User: What surface does this nanobody cover on its target, a winged helix-turn-helix domain-containing protein from Serratia?

Target: MMTDSREEKLYGFIINGNVQLDIANRRLSRFYSPTEKSALFAYVMLNKTMLQLLIYLLENACRNEISSKEDILRHLWDEQEDFSSNQRLWQVMKELKLKLKAIELPSDFIVSIKGKGYSVKEYSIVALFYK

Starting nanobody: EVQLVESGGGLVQAGGSLRLSCAASGFTGGPLVTYWYRQAPGKEREWVAAIFVFGITKYADSVKGRFTISRDNSKNTVYLQMNSLKPEDTAVYYCNVVVPRGDGRIENYWGQGTQVTVSS

Predicted starting complex, target first:
Amino acid sequence: MMTDSREEKLYGFIINGNVQLDIANRRLSRFYSPTEKSALFAYVMLNKTMLQLLIYLLENACRNEISSKEDILRHLWDEQEDFSSNQRLWQVMKELKLKLKAIELPSDFIVSIKGKGYSVKEYSIVALFYK
Amino acid sequence: EVQLVESGGGLVQAGGSLRLSCAASGFTGGPLVTYWYRQAPGKEREWVAAIFVFGITKYADSVKGRFTISRDNSKNTVYLQMNSLKPEDTAVYYCNVVVPRGDGRIENYWGQGTQVTVSS
């Protein structure tokens, strides 16, 4: 329903039922089943740029769409692709991947698709909206 | 100062019900997750249920379908509704609240525990 999309306000994501992205607090958190480990909980903080990148990737993944470099650069910085902007994206992506690793998401959570851009591996991704 | 107070424990016959409460105060931010644990005499503390900041709930297999965790944010209270109680549910029940400290670290707070005794 196209007329209702502006009334929905995205506030988070749930990934595989055990990882939560809290947009307002820029926080990515994971819990572990106590039967696998002691009752553990872990989280990492994201800066604004890493958060915006992750949201964009997750939104596209919910629509089964690959995120092209050109679209990412336009979305994050309103920039065209060149050496400088590609270097910036590479650095932010590297930093984001380190944060994801710290929360123990798989190394292939974000995959590079040769000649096309980036995708999120097939995981359960649920977008959360205010009513 | 953070305080957690469990209540609602007691003696109940098998097949009965109890509702435990975990009232929280003194937090500067909302909890990331609240857990219920239990510990029977001579046994290790075991996890029972969890409720996350976005309302996702998880349960240990031994209580799934009988216990329900819920939250009332207006009262800063988490509940554990325990139905179809069995003698093996006899234990001290503890709530555990996990709070972010910033910088990626967490802090755990535990209540004093409330005794649940299920007689046959």
């Amino acid at each position: 329903m196209m007329t209702d999309s502006r009334e929905e306000k995205l506030y988070g994501f749930i990934i595989n039922g055990n990882v939560q992205l809290d947009i307002a607090n820029r926080r990515l958190s994971r819990f572990y089943s106590p039967t696998e480990k002691s009752a553990l909980f872990a989280y990492v903080m994201l800066n604004k740029t890493m958060l915006q990148l992750l949201i964009y990737l997750l939104e596209n993944a919910c629509r089964n769409e690959i995120s092209s470099k050109e679209d990412i650069l336009r979305h994050l910085w309103d920039e065209q692709e060149d050496f400088s902007s590609n270097q910036r994206l590479w650095q932010v992506m590297k930093e984001l991947k380190l944060k994801l690793k710290a929360i123990e998401l798989p190394s292939d959570f974000i995959v590079s698709i040769k000649g096309k851009g980036y995708s999120v591996k097939e995981y359960s991704i649920v977008a959360l909206f205010y009513k | 100062e953070v305080q957690l107070v469990e209540s609602g424990g007691g003696l109940v016959q098998a097949g009965g019900s109890l509702r435990l409460s975990c009232a929280a105060s003194g937090f500067t931010g909302g909890p990331l997750v609240t857990y219920w644990y239990r510990q029977a005499p001579g046994k290790e503390r075991e996890w029972v249920a969890a409720i996350f900041v976005f309302g996702i709930t998880k349960y240990a297999d031994s209580v799934k379908g009988r216990f329900t965790i819920s939250r009332d944010n207006s009262k800063n209270t988490v509940y554990l509704q325990m139905n179809s109680l069995k003698p093996e549910d006899t234990a001290v029940y503890y709530c555990n609240v996990v709070v972010p400290r910033g910088d990626g670290r967490i802090e755990n707070y535990w209540g004093q525990g409330t005794q649940v005794t299920v007689s046959s």

Model: It covers a largely beta-stranded face rich in aromatic residues. With each chain numbered sequentially, CDR1 lies against target R27, F41 and Y43, CDR2 spans Y11, Q20 and F31, and CDR3 gathers around Y43. All structures and binding outcomes here are computed predictions, not measurements.

User: Assess whether the binder substitutions Y35W, F54H and G102S damage binding.

Model: They do; predicted binding suffers. Binder F54 originally rests against target Y11, L21 and L128, where histidine may be too polar. The candidate has no reliable pose, so the cause is uncertain.

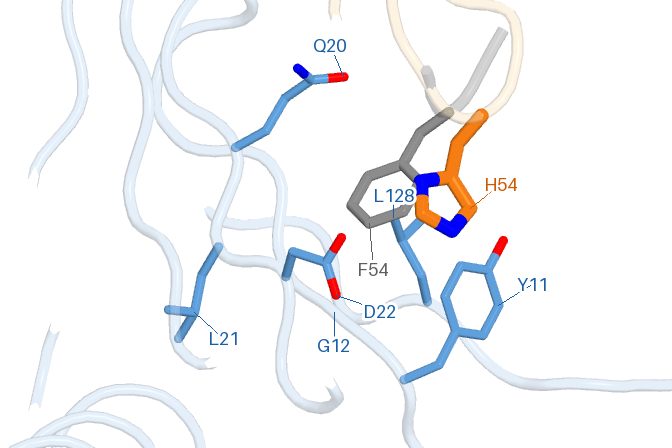
F54H overlaid on the earlier pose near target Y11, L21 and L128, with the old side chain gray, the new one orange and target residues blue. In every panel, a dashed line is a polar contact in that particular model; the description keeps to bonds found in a majority of the models.

User: Briefly, how does Y35D, F54L, P100D fare against the best design so far?

Model: It is predicted to fare worse. Aspartates replace binder Y35, which grazes target F31 and F41, and P100, which leans on target Y43. Charge beside these rings could be costly, though the new contacts are unresolved.

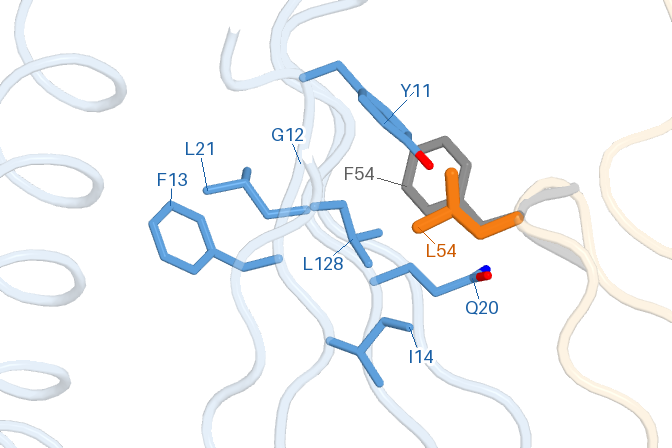
F54L overlaid on the earlier pose near target Y11, I14 and L21.

User: Describe how the L32S, F52H, F54L candidate binds.

Model: Far more weakly than the start, by prediction. Three hydrophobic contacts become smaller or more polar, including binder L32 and F52, which both touch target F41. Lost packing is plausible, but no dependable pose confirms it.

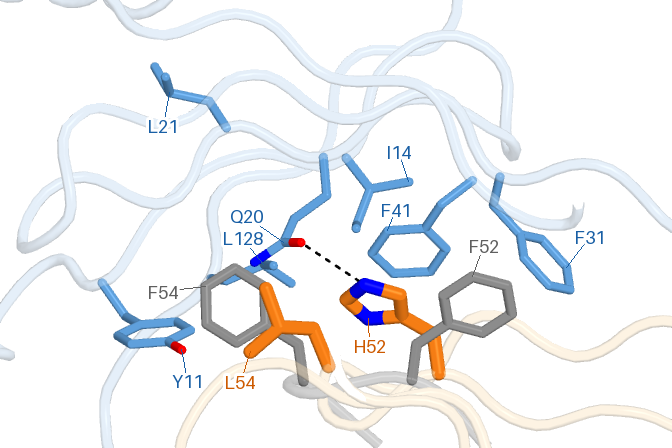
F54L and F52H with target Y11, Q20, F31 and F41.

User: Does V33Y make the association less stable?

Model: Yes, the modelled association is less stable. Binder V33 sits against target F41, and a tyrosine may be too bulky there, although its placement is uncertain.

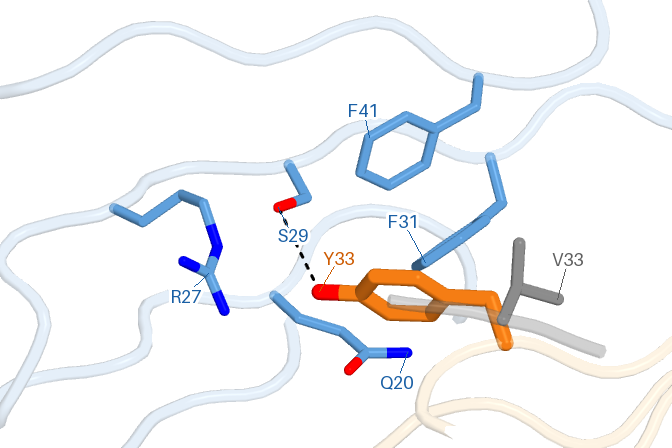
V33Y with target R27, F31 and F41.

User: Is D103I worse at binding than the best design so far?

Model: Yes, it is predicted to be worse. Binder D103 in CDR3 only brushes target Y43, and the candidate has no clear pose, so the contacts don't explain this.

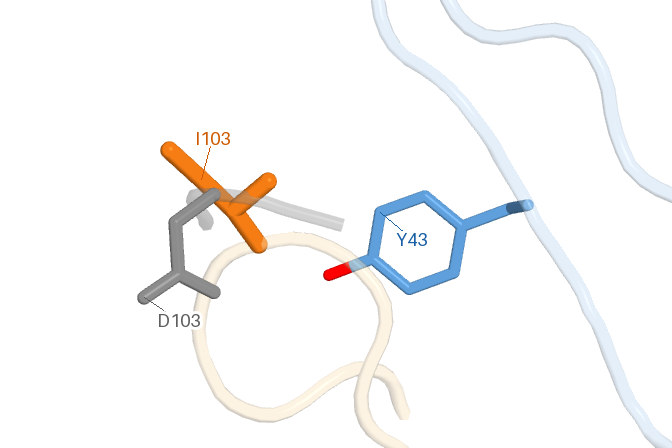
D103I beside target Y43.

User: What is the expected outcome of I56E?

Model: Probably diminished binding. Binder I56 in CDR2 lies against target I14. The new arrangement is unclear, but a carboxylate presumably suits that nonpolar neighbour poorly.

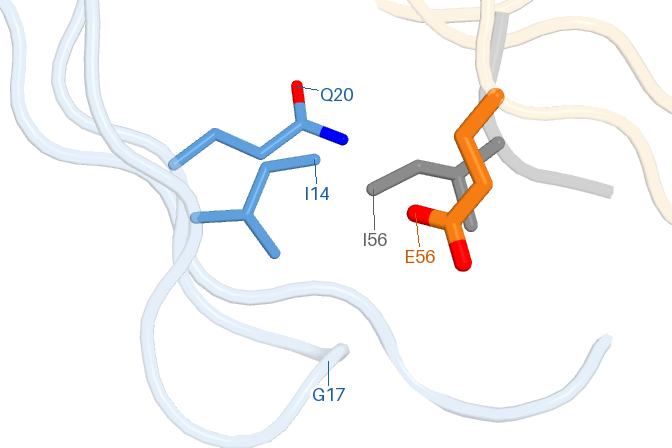
I56E with target I14, G17 and Q20.

User: Assess whether L32Y, G102W and I106L damage binding.

Model: They do; computed binding suffers badly. All three original residues meet target Y43, binder G102 through a backbone hydrogen bond. Two added rings might crowd the area, but the candidate cannot be placed reliably and no single substitution can be blamed.

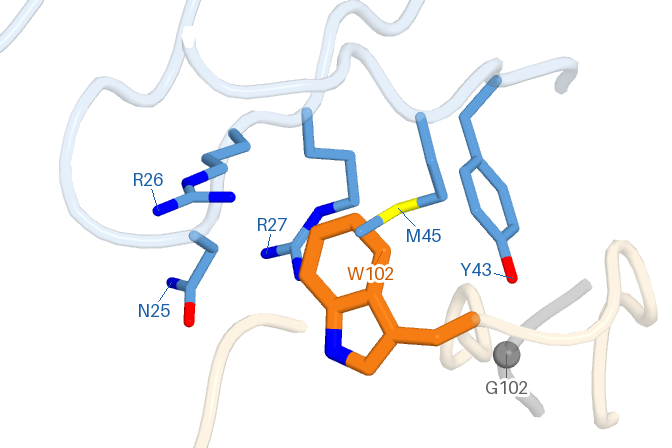
G102W overlaid on the earlier pose near target R27, Y43 and M45.

User: How does Y35M, F54T, G104R fare?

Model: Far worse, in the prediction. Binder Y35 and G104 make only glancing contact, whereas F54 covers a broad patch that threonine probably cannot fill. With the pose unresolved, any of the three could contribute.

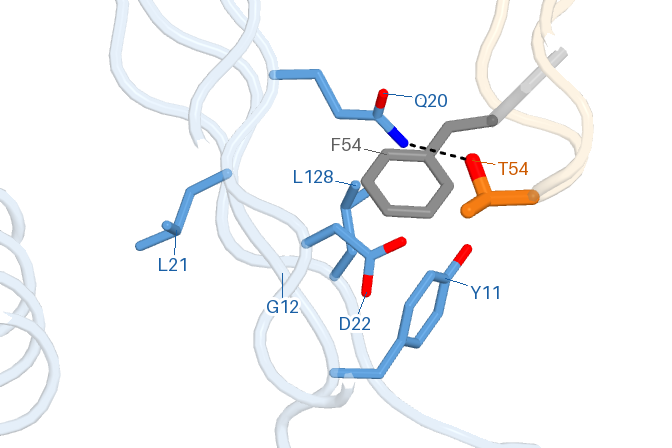
F54T with target Y11, Q20, L21 and L128.

User: Describe how F54W binds compared with the best design so far.

Model: It is predicted to bind about as well, in a different pose. Binder F54 contacts target Y11, Q20, L21, D22 and L128. W54 instead meets target I14, Q20 and F31 and hydrogen-bonds to the G17 backbone. The larger ring seems to trade one patch for another, and the substitution is not kept.

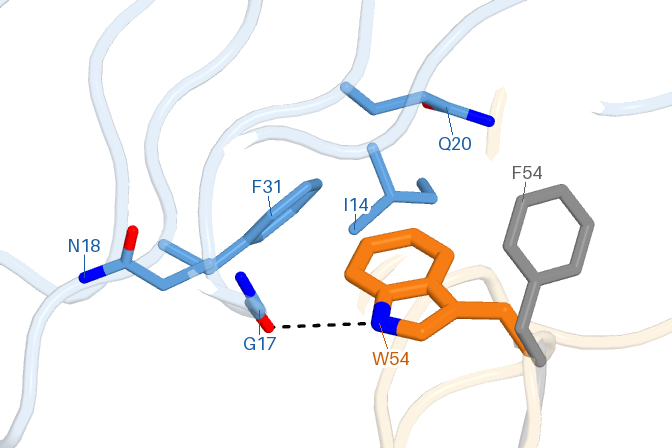
F54W, with the old binder overlaid on the new pose, near target I14, G17, Q20 and F31.

User: Do L32D, F52I and G104Y make the association less stable?

Model: Yes, predicted stability falls. Binder L32 gives way to a charge beside target F41 and Y43, and position 52 loses its ring against target F31 and F41. Either could hurt, as could the added tyrosine; no trustworthy pose emerges.

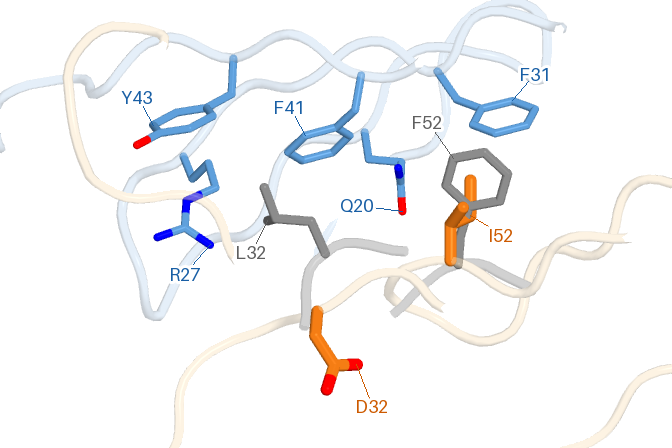
L32D and F52I with target R27, F31, F41 and Y43.

User: Is L32T worse at binding?

Model: Yes, far worse as modelled. Binder L32 nestles against target R27, F41 and Y43. Threonine is shorter and more polar, so it likely cannot fill that space, though its own contacts are undetermined.

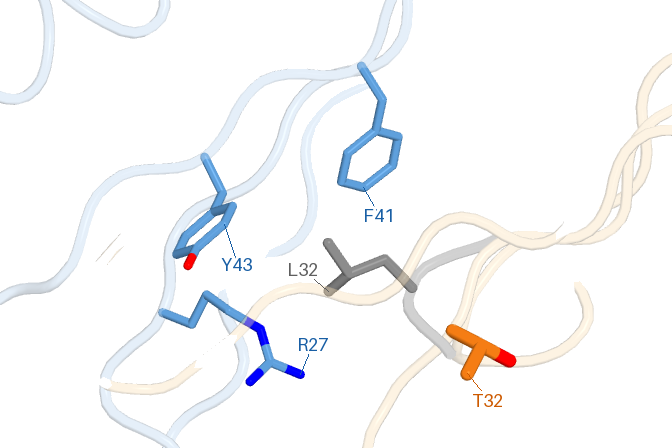
L32T overlaid on the earlier pose near target R27, F41 and Y43.

User: What is the expected outcome of G102W, G104L and I106L?

Model: Probably diminished binding. All three sit in CDR3 by target Y43. Glycines permit backbone turns that larger residues resist, so the loop may be distorted, but the prediction offers no firm structure.

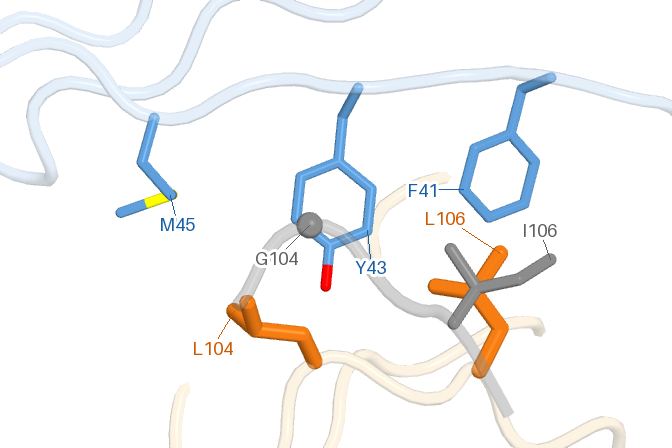
I106L and G104L with target F41, Y43 and M45.

User: Assess whether R101A damages binding.

Model: It doesn't; predicted binding improves greatly. The backbone of binder R101 hydrogen-bonds to target Y43, which A101 only skims. Meanwhile the framework gains contacts: binder E46 meets target K37, and binder W47 meets target S33 and forms a backbone-to-backbone hydrogen bond with K37. Removing the long, charged side chain may let the nanobody settle against that target loop. R101A is carried forward.

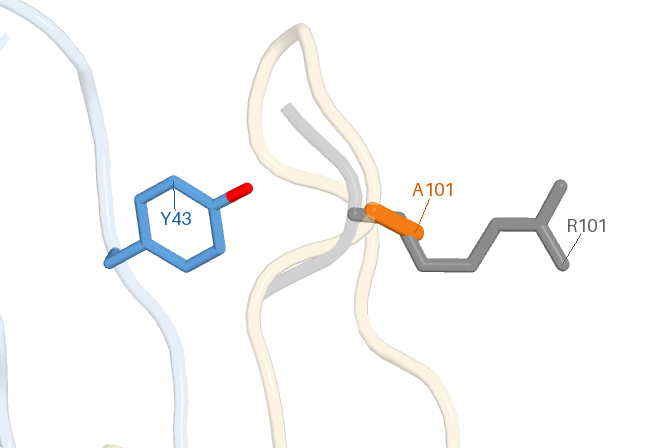
R101A beside target Y43.

User: How does adding V33F, Y35F and F52I fare?

Model: It is predicted to fare far worse than R101A alone. In that design, binder V33 touches target F41, Y35 touches target F31 and A39, and F52 touches target Q20, F31 and F41. The candidate has no settled pose. Its replacements are all hydrophobic, suggesting that shape matters too.

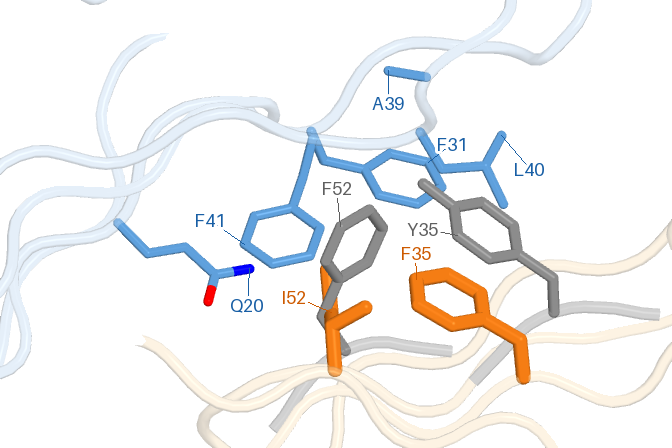
Y35F and F52I with target Q20, F31, A39 and F41.

User: Describe how G29S, I56G, G104E binds compared with the best design so far.

Model: More tightly, by prediction. Where binder G104 hardly reaches target Y43, E104 lies along Y43, V44 and M45, hydrogen-bonds to the M45 backbone and forms a salt bridge with target K99. Binder position 56 gives up packing against target I14 and G17, binder K58 loses its hydrogen bond to G17, and position 29 makes no steady contact either way. The glutamate's contacts could explain the gain, but no candidate isolates it. All three are carried forward.

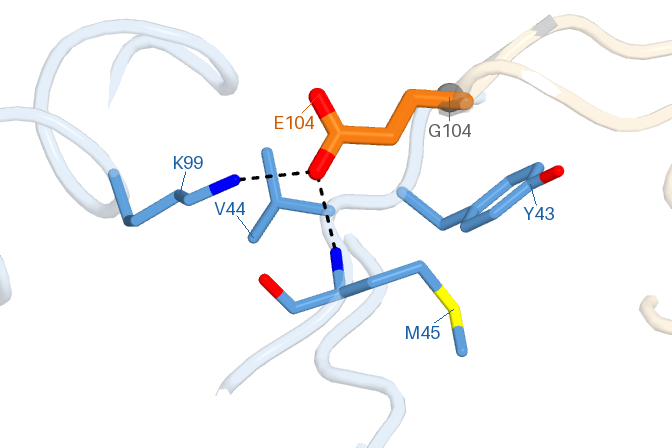
G104E with target Y43, V44, M45 and K99.

User: Does L32K make the association less stable?

Model: Yes, far less stable in the prediction. Lysine would put a positive charge beside target R27 and could disrupt leucine's former packing against F41 and Y43. That is an inference, since the candidate lacks a convincing pose.

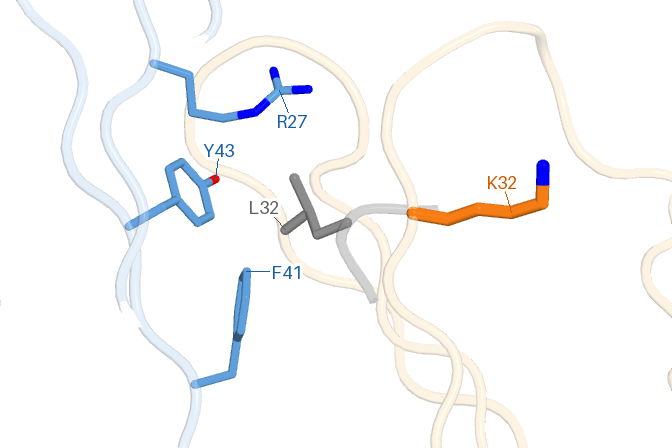
L32K overlaid on the earlier pose near target R27, F41 and Y43.

User: Is P100V worse at binding?

Model: Yes, computed binding is much worse. Binder P100 presses against target Y43. Valine is also nonpolar, so proline's ring shape or its restraint on CDR3 may be what matters, though the new geometry is uncertain.

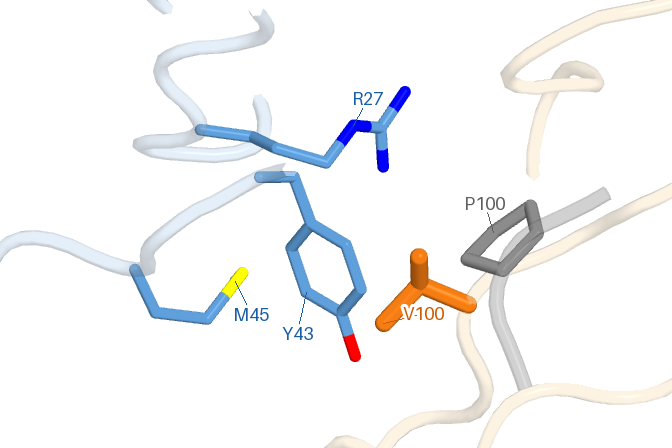
P100V with target R27, Y43 and M45.

User: What is the expected outcome of G55D?

Model: Probably much diminished binding. Binder G55 lightly touches target Q20, while D55 has no steady partner. Elsewhere, binder Y35, E46 and W47 lose packing against target A39, K37 and S33 respectively, although W47 gains target P34. Replacing glycine may alter the CDR2 turn and shift the nanobody.

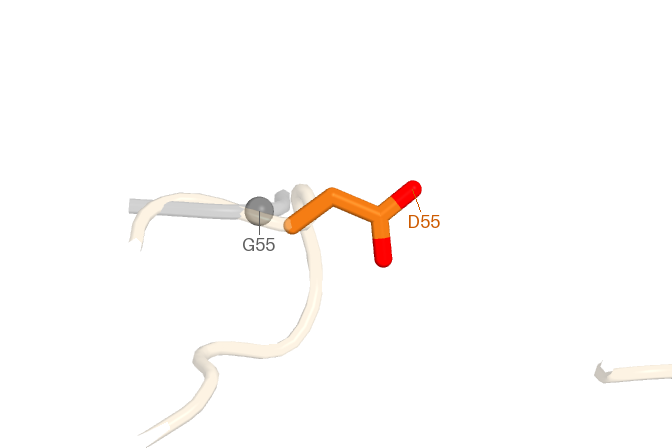
G55D, with no target residue close enough to be drawn.

User: Which design is best overall?

Model: The one carrying G29S, I56G, R101A and G104E, which is predicted to bind far better than the start, with a confidently modelled interface.

Final nanobody: EVQLVESGGGLVQAGGSLRLSCAASGFTSGPLVTYWYRQAPGKEREWVAAIFVFGGTKYADSVKGRFTISRDNSKNTVYLQMNSLKPEDTAVYYCNVVVPAGDERIENYWGQGTQVTVSS

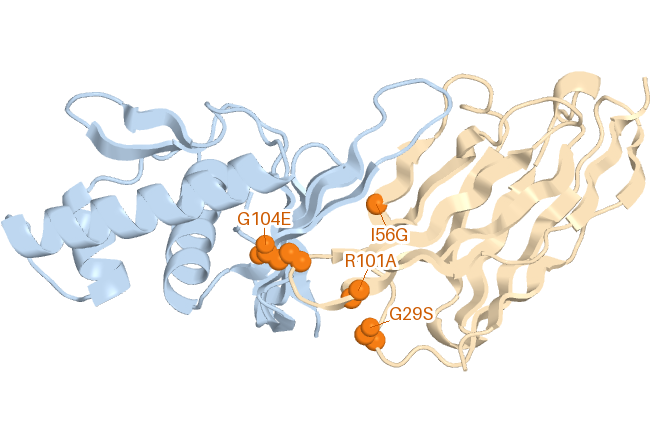
The final complex, with the target pale blue, the binder pale orange and side chains that differ from the start as orange spheres.

User: What does this target want from a binder?

Model: The predictions favor closely fitted hydrophobic side chains against target F31, F41 and Y43. On the binder, that means leucine at 32, compact valine at 33 and proline at 100. Binder Y35, F52 and I106 complete this surface, though they are only changed in combinations. Position 54 appears to suit a large aromatic ring, with tryptophan tolerated in another pose.

Around that core, the predictions favor alanine over arginine at binder 101, with framework E46 and W47 against the target loop around K37. Glutamate at binder 104, reaching target M45 and K99, is favored together with G29S and I56G.

They argue against polar or charged residues at binder 32, bulky rings at 33, acidic residues at 55 or 56, and isoleucine in place of D103. Even a position with little direct contact can be costly to change.